Side-chain changes in a minibinder against single-stranded DNA-binding protein

The starting design was a 67-residue minibinder that lay strand to strand against a single-stranded DNA-binding protein from Enterobacterales. Every structure and outcome here was computed, not measured in a lab.

Target: MQHNALVGRLITQPVVAVKDETRYCRFTVAELRKRNNNQTKIEFTAFDAAAKHIADNCLVGDTVSVDFIITNTIYESDGVNHHGYRFQATLVEFVAAGKQRREQESSRAGHGH

Starting binder: GELKEYEVIFEYEDEKEPSKVTVISDEEPEIYVKDNKVHVKFPNGVELYVRLAKGMRVIVKVTVTVN

Predicted starting complex, target first:
């Protein structure tokens, strides 16, 4: 059983990729709190409905809450196996608007469609 | 055409990091804006899209390896 969550600032705009009926989205969230003079940044991957939701609703600069799971990865490079981790976002929730969202909303309110 | 490596990069003005995706394709992609998103569509069926953000730039780099 895993229980993982990160609240942080979305520092990339989520990009959806569609290939062979598979939809995934990659995005990076930076923890607001620094640890050992370093800011933790995690690249997440989301799939299918979660990917669509994140890409449609998140703007770079927003503060978000990410629920995720950690899975092992193994890849080969130059005849050597490398072991790593993947962070799969299962749920992303909006917490606070960033500059991009505030500016877009101000422009819409003042200009109209 | 021959297969090539395309690196698609989405950049922004602020302190945000670029988003990068690599696609292998024999032809260059079509780039267009629709429904408040930038789309990068390759003939091989791979499609990328991202919601528009202020100051966004889309860069496509192609790498050809000569052996």
């Amino acid at each position: 059983m895993q229980h993982n969550a990160l609240v942080g600032r979305l520092i990339t705009q989520p990009v959806v990729a569609v290939k062979d009926e598979t939809r995934y989205c990659r995005f990076t969230v930076a923890e607001l709190r620094k640890r050992n003079n370093n800011q933790t940044k995690i690249e997440f991957t989301a799939f299918d409905a979660a990917a669509k939701h994140i890409a449609d609703n998140c703007l770079v600069g927003d503060t978000v809450s990410v629920d995720f799971i950690i899975t092992n990865t193994i890849y080969e490079s130059d005849g050597v196996n490398h072991h790593g981790y993947r962070f799969q976002a299962t749920l992303v929730e909006f917490v606070a608007a960033g500059k991009q969202r505030r500016e877009q909303e101000s422009s819409r309110a003042g200009h109209g469609h | 055409g021959e297969l090539k490596e395309y690196e698609v990069i989405f950049e922004y003005e602020d302190e945000k990091e670029p988003s990068k995706v690599t696609v292998i394709s024999d032809e260059e992609p079509e780039i267009y804006v629709k429904d408040n998103k930038v789309h990068v569509k390759f003939p091989n069926g791979v499609e990328l899209y991202v919601r528009l953000a202020k100051g966004m730039r889309v860069i496509v780099k192609v790498t050809v390896t000569v052996n």

On the binder's fifth strand, Glu47 and Tyr49 made backbone hydrogen bonds with target Val18 and Val16. Binder Leu48 rested on target Ala17, and binder Phe10, Val21 and Val50 gathered around target Val15. Binder Ser19 and Arg51 hydrogen-bonded to the backbone of target Gln13 and Asp56, respectively. Salt bridges joined binder Glu17, Lys37 and Lys54 to target Lys41, Asp56 and Glu103.

Each mutant was built on and compared with the reference, meaning the best design up to that point.

1. When Val50Ala was modeled, the complex was greatly stabilized. On the fifth strand, valine had contacted target Gln13 and Val15, whereas alanine met only Val15. Binder Glu15 gained a salt bridge to target Arg9 and binder Ala53 reached target Gln100, while Lys54 lost its salt bridge. The smaller side chain may have let the binder settle more comfortably. This mutant became the reference.

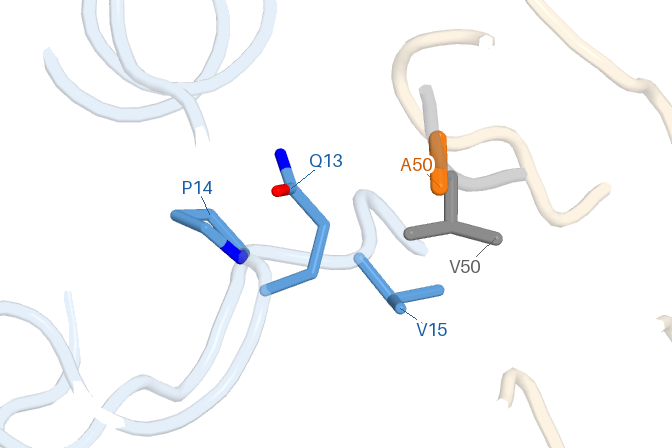
Val50Ala, with the old side chain gray, the new one orange, and target Gln13, Pro14 and Val15 blue. These views use one predicted model apiece and draw its polar contacts as dashes; only those that persist from model to model count as bonds in the text.

2. In this binder, Ser19Glu was predicted to reduce binding sharply, and it was dropped. The second-strand serine had hydrogen-bonded to the backbone of target Gln13. The mutant could not be placed reliably, so its contacts are unknown, but a long, charged side chain plausibly fitted poorly so near the target backbone.

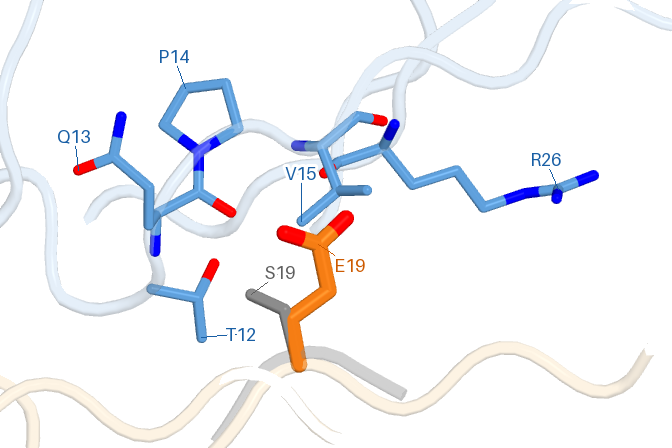
Ser19Glu, laid onto the earlier design's pose, with target Gln13, Val15 and Arg26.

3. Against the target, Asp14Gly performed on par with the reference in the prediction. The loop aspartate had formed a salt bridge with target Lys99 but also sat near the like-charged target Glu103. Glycine made no lasting contact, so losing an attraction and a repulsion together may have evened out. Asp14 stayed.

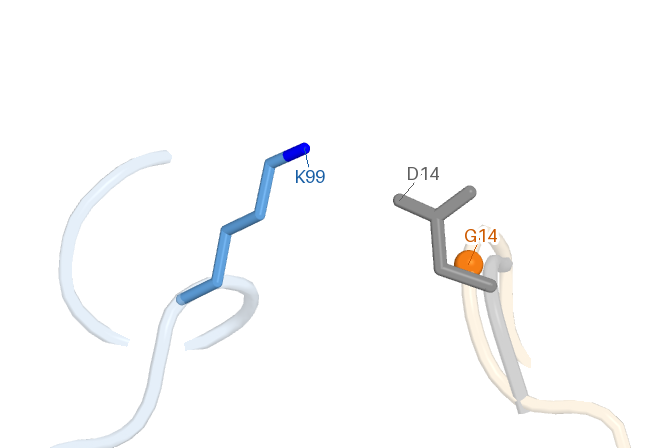
Asp14Gly with target Lys99.

4. The Glu13Pro/Lys16Glu mutant was expected to bind more strongly than the reference. In this loop, proline removed a negative charge near target Glu103 and grazed target Val60 and Gln100. Lys16 had lacked a stable partner, whereas Glu16 lay against target Ile11, paired with its backbone and formed a salt bridge with target Lys41. Binder Asp14 and Glu15 lost their salt bridges. Better charge matching or a reshaped loop could explain the gain, though neither mutation was tested alone. Both were carried forward.

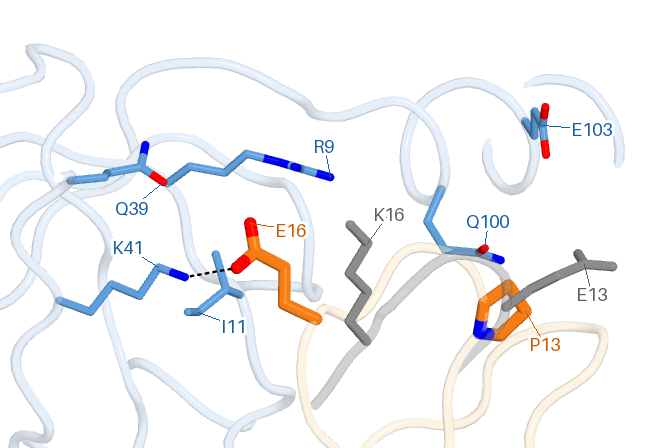
Glu13Pro/Lys16Glu with target Ile11, Lys41, Gln100 and Glu103.

5. With Tyr12Glu/Arg51Lys, predicted affinity decreased. The loop tyrosine had covered target Gln13 and Val60, and glutamate kept only Val60. Lys51 preserved arginine's contacts with target Asp56 and Leu59 and added a backbone hydrogen bond to target Gln13. Losing the aromatic ring is a plausible cause, but the two effects were not separated. Neither mutation was kept.

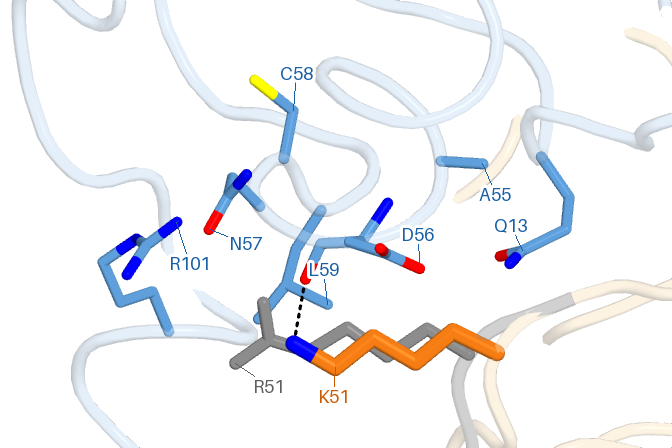
Arg51Lys with target Gln13, Asp56, Leu59 and Arg101.

6. When Asp14Gly was modeled in the loop that now carried Pro13 and Glu16, the stability of the complex was essentially unaffected. Here the aspartate's backbone had hydrogen-bonded to target Arg9, while glycine only brushed target Val60. That bond appeared dispensable, and the reference stood.

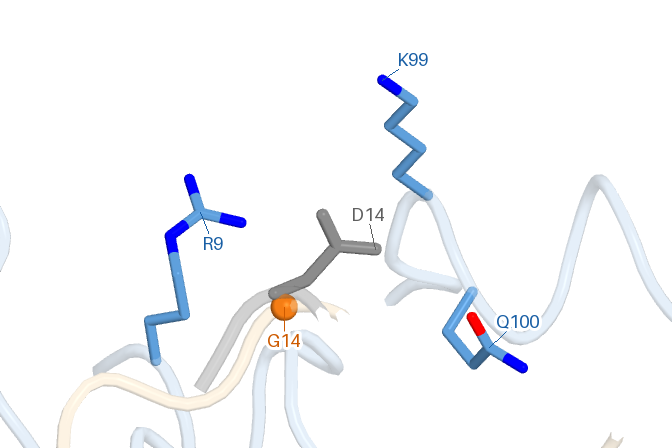
Asp14Gly with target Arg9, Lys99 and Gln100.

7. Asn36Ala did not appreciably alter computed binding and was set aside. This loop asparagine had only skimmed target Gln104, and alanine had no consistent contact, so there was probably little to lose.

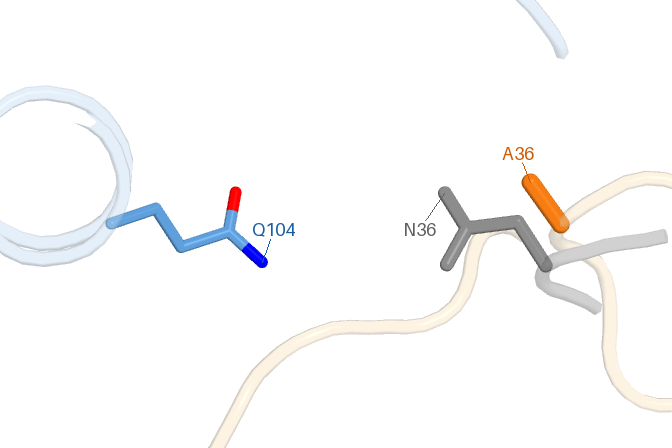
Asn36Ala with target Gln104.

8. The Glu16Ser mutant performed about as well as the reference in the model. Serine gave up glutamate's contacts with target Ile11 and Lys41 and leaned on target Val60. The neighboring binder Glu17 took over both the Ile11 packing and the Lys41 salt bridge, which may have compensated. Glu16 was retained.

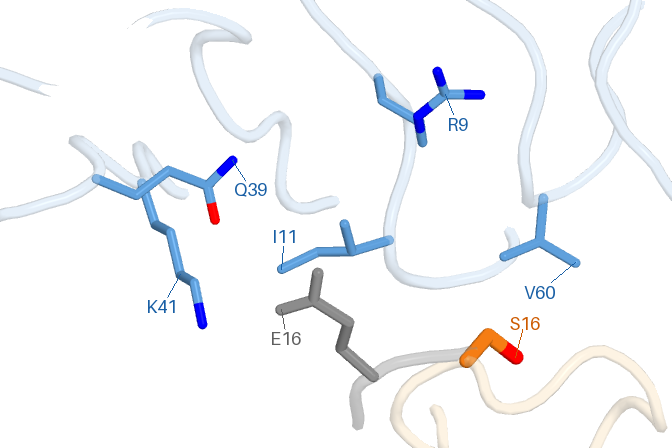
Glu16Ser with target Ile11, Lys41 and Val60.

9. The Leu48Phe mutant was predicted to bind on par with the reference. Both side chains rested on target Ala17 from the fifth strand, and the larger ring found no additional partner. Either hydrophobic residue seemed adequate, and leucine stayed.

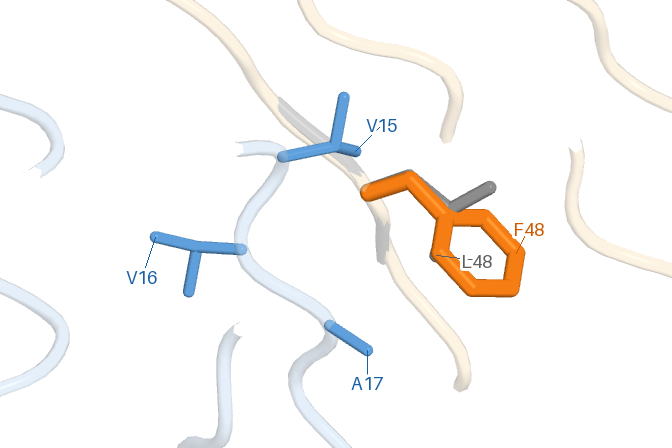
Leu48Phe with target Val15, Val16 and Ala17.

10. With Glu17Gly, expected affinity stayed put. In the reference, binder Glu16 held the salt bridge to target Lys41, and Glu17 merely grazed target Ile11 and Thr12. Glycine still grazed Thr12, so little changed at the interface. The mutation was not adopted.

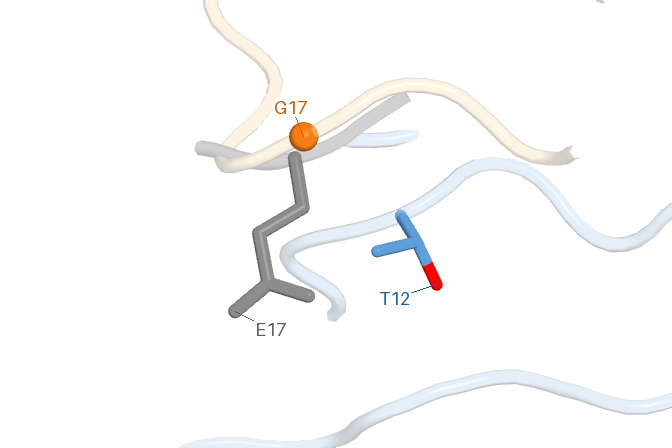
Glu17Gly with target Thr12.

11. When Glu15Ala was modeled, the complex was stabilized. The loop glutamate had made only light contact with target Ile11 and Val60, and alanine added an equally light one with target Thr12. Farther away, binder Ala53 came to rest on target Leu59. Removing a charge beside hydrophobic residues may have helped, although these faint contacts do not establish the cause. This mutant became the reference.

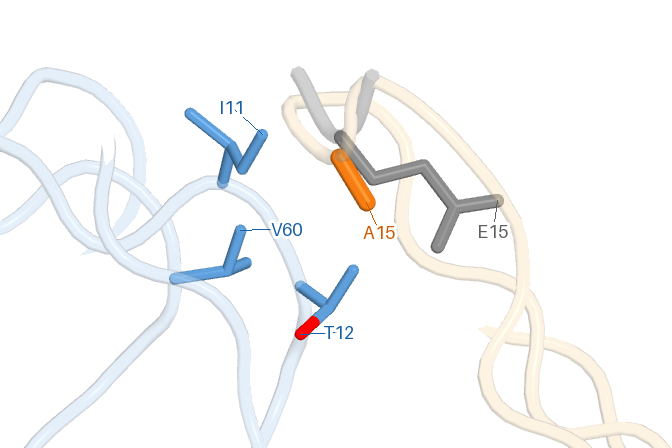
Glu15Ala with target Ile11, Thr12 and Val60.

12. In this binder, Ala50Pro/Met56Thr greatly reduced predicted binding. Proline still met target Val15, and binder loop position 56 had no persistent contact before or after. Binder Tyr49 gained a hydrogen bond to target Arg23, while Ala53 left target Leu59. These shifts hardly explain so large a loss. Proline restricts the backbone and lacks an amide hydrogen, so it may have strained the pairing strand, but Met56Thr could also have contributed. Both were discarded.

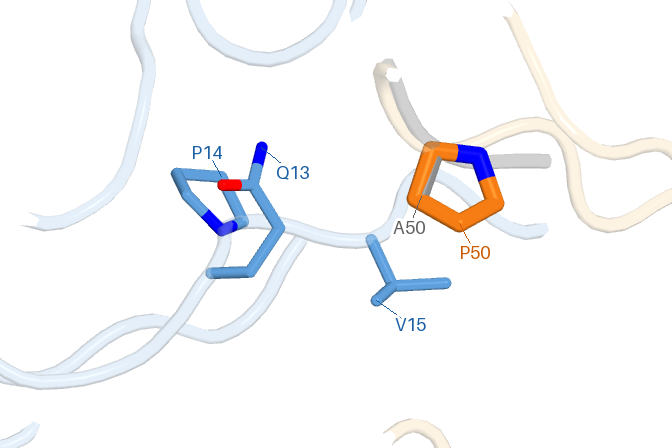
Ala50Pro with target Gln13, Pro14 and Val15.

13. Against the target, Lys54Arg was computed to perform much like the reference. This loop position kept its backbone hydrogen bond to target Gln100, and arginine added a hydrogen bond to target Ser107. Binder Ala53 lost touch with target Leu59, perhaps offsetting the new bond. Lysine remained.

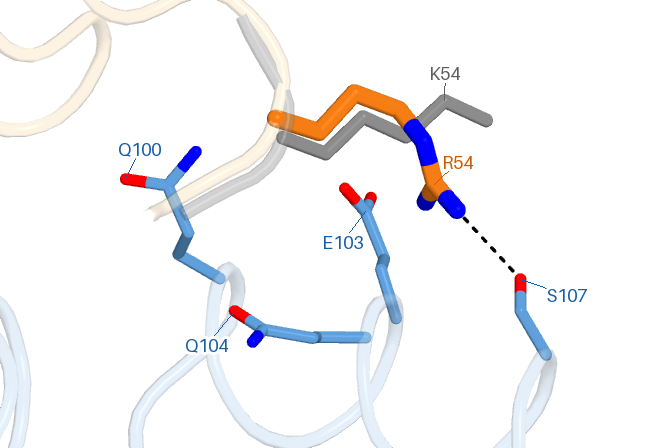
Lys54Arg with target Gln100 and Ser107.

14. The Glu47Arg mutant was expected to bind about as strongly as the reference. The backbone pairing with target Val18 survived, and arginine also lay against that residue. Charge reversal was probably tolerated because this strand position worked mainly through its backbone. The reference was unchanged.

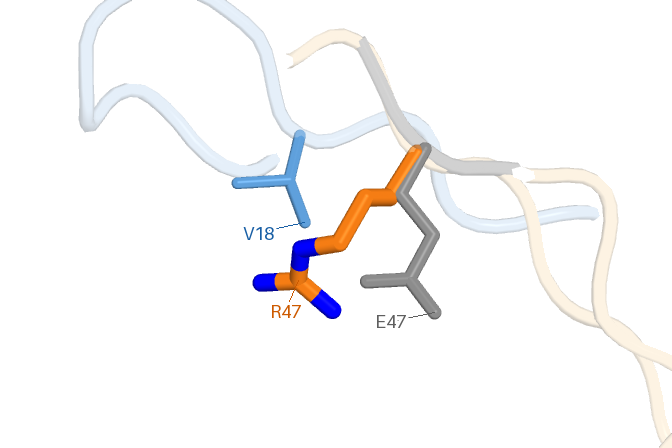
Glu47Arg with target Val18.

15. With Arg51Val, modeled affinity held roughly steady. Valine lost the hydrogen bond to target Asp56 and the packing against target Leu59, leaving only glancing contacts, but it also removed a positive charge near target Arg101. Binder Lys54 gained a backbone hydrogen bond to target Gln104, while Ala53 left Leu59. Gains and losses may have balanced, and arginine stayed.

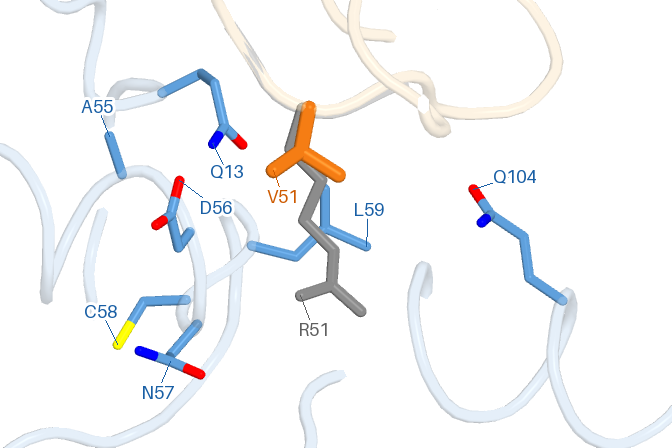
Arg51Val with target Asp56, Leu59, Arg101 and Gln104.

16. When Ile9Thr was modeled, the complex was about as stable as before. Neither side chain at this first-strand position engaged the target consistently. Binder Ala53 again lost target Leu59 without evident cost, suggesting that this contact mattered little. Isoleucine was kept.

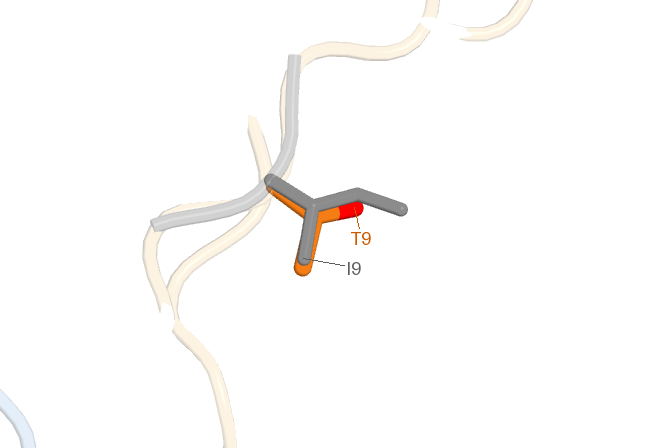
Ile9Thr, with no target residue near enough to draw.

17. Glu17Ser/Ser19Val left predicted binding about the same and was not carried forward. Ser17 skimmed target Ile11 and Thr12 as glutamate had. Val19 exchanged serine's hydrogen bond to target Gln13 for packing against target Val15, suggesting that a compact hydrophobic contact could stand in for that bond.

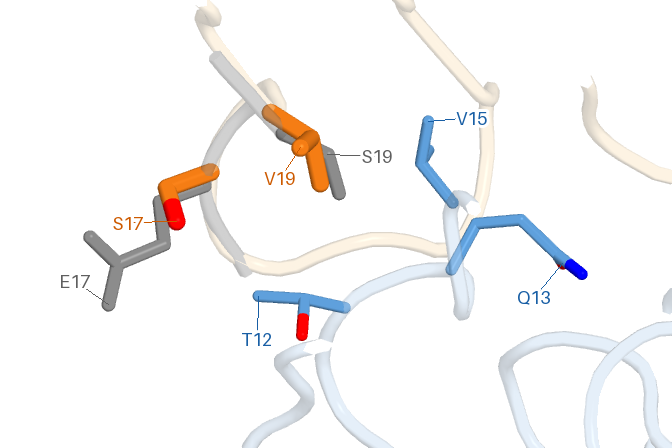
Glu17Ser/Ser19Val with target Thr12, Gln13 and Val15.

The best design overall was mutant 11, carrying Glu13Pro/Glu15Ala/Lys16Glu/Val50Ala. It was predicted to bind far better than the start, with a confidently modeled interface.

Final binder: GELKEYEVIFEYPDAEEPSKVTVISDEEPEIYVKDNKVHVKFPNGVELYARLAKGMRVIVKVTVTVN

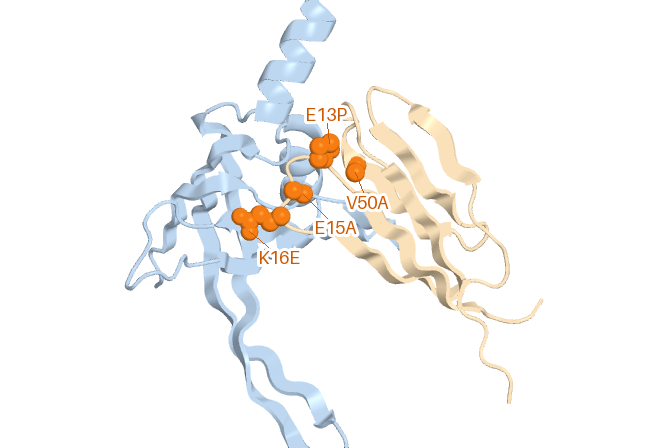
The final complex, with the target pale blue, the binder pale orange and the side chains that differ from the start as orange spheres.

Against this target, the predictions favor a binder strand whose backbone at positions 47 and 49 pairs with target Val18 and Val16, with leucine or phenylalanine at 48 over target Ala17. The clearest preference is for alanine over valine at binder position 50, which joins Phe10 against target Val15. Position 19 appears to need a compact, uncharged residue such as serine or valine.

In the binder's loop, the favored arrangement has Tyr12 against target Gln13 and Val60, proline at 13, alanine at 15, and a glutamate at 16 or 17 within reach of target Lys41. The substitutions tried at binder positions 9, 14, 36, 47 and 54 made little predicted difference, as did valine at 51. The predictions argue against glutamate at 19 and against the combinations Tyr12Glu/Arg51Lys and Ala50Pro/Met56Thr, where a lost aromatic ring and a proline in the pairing strand are the likely, though unisolated, liabilities.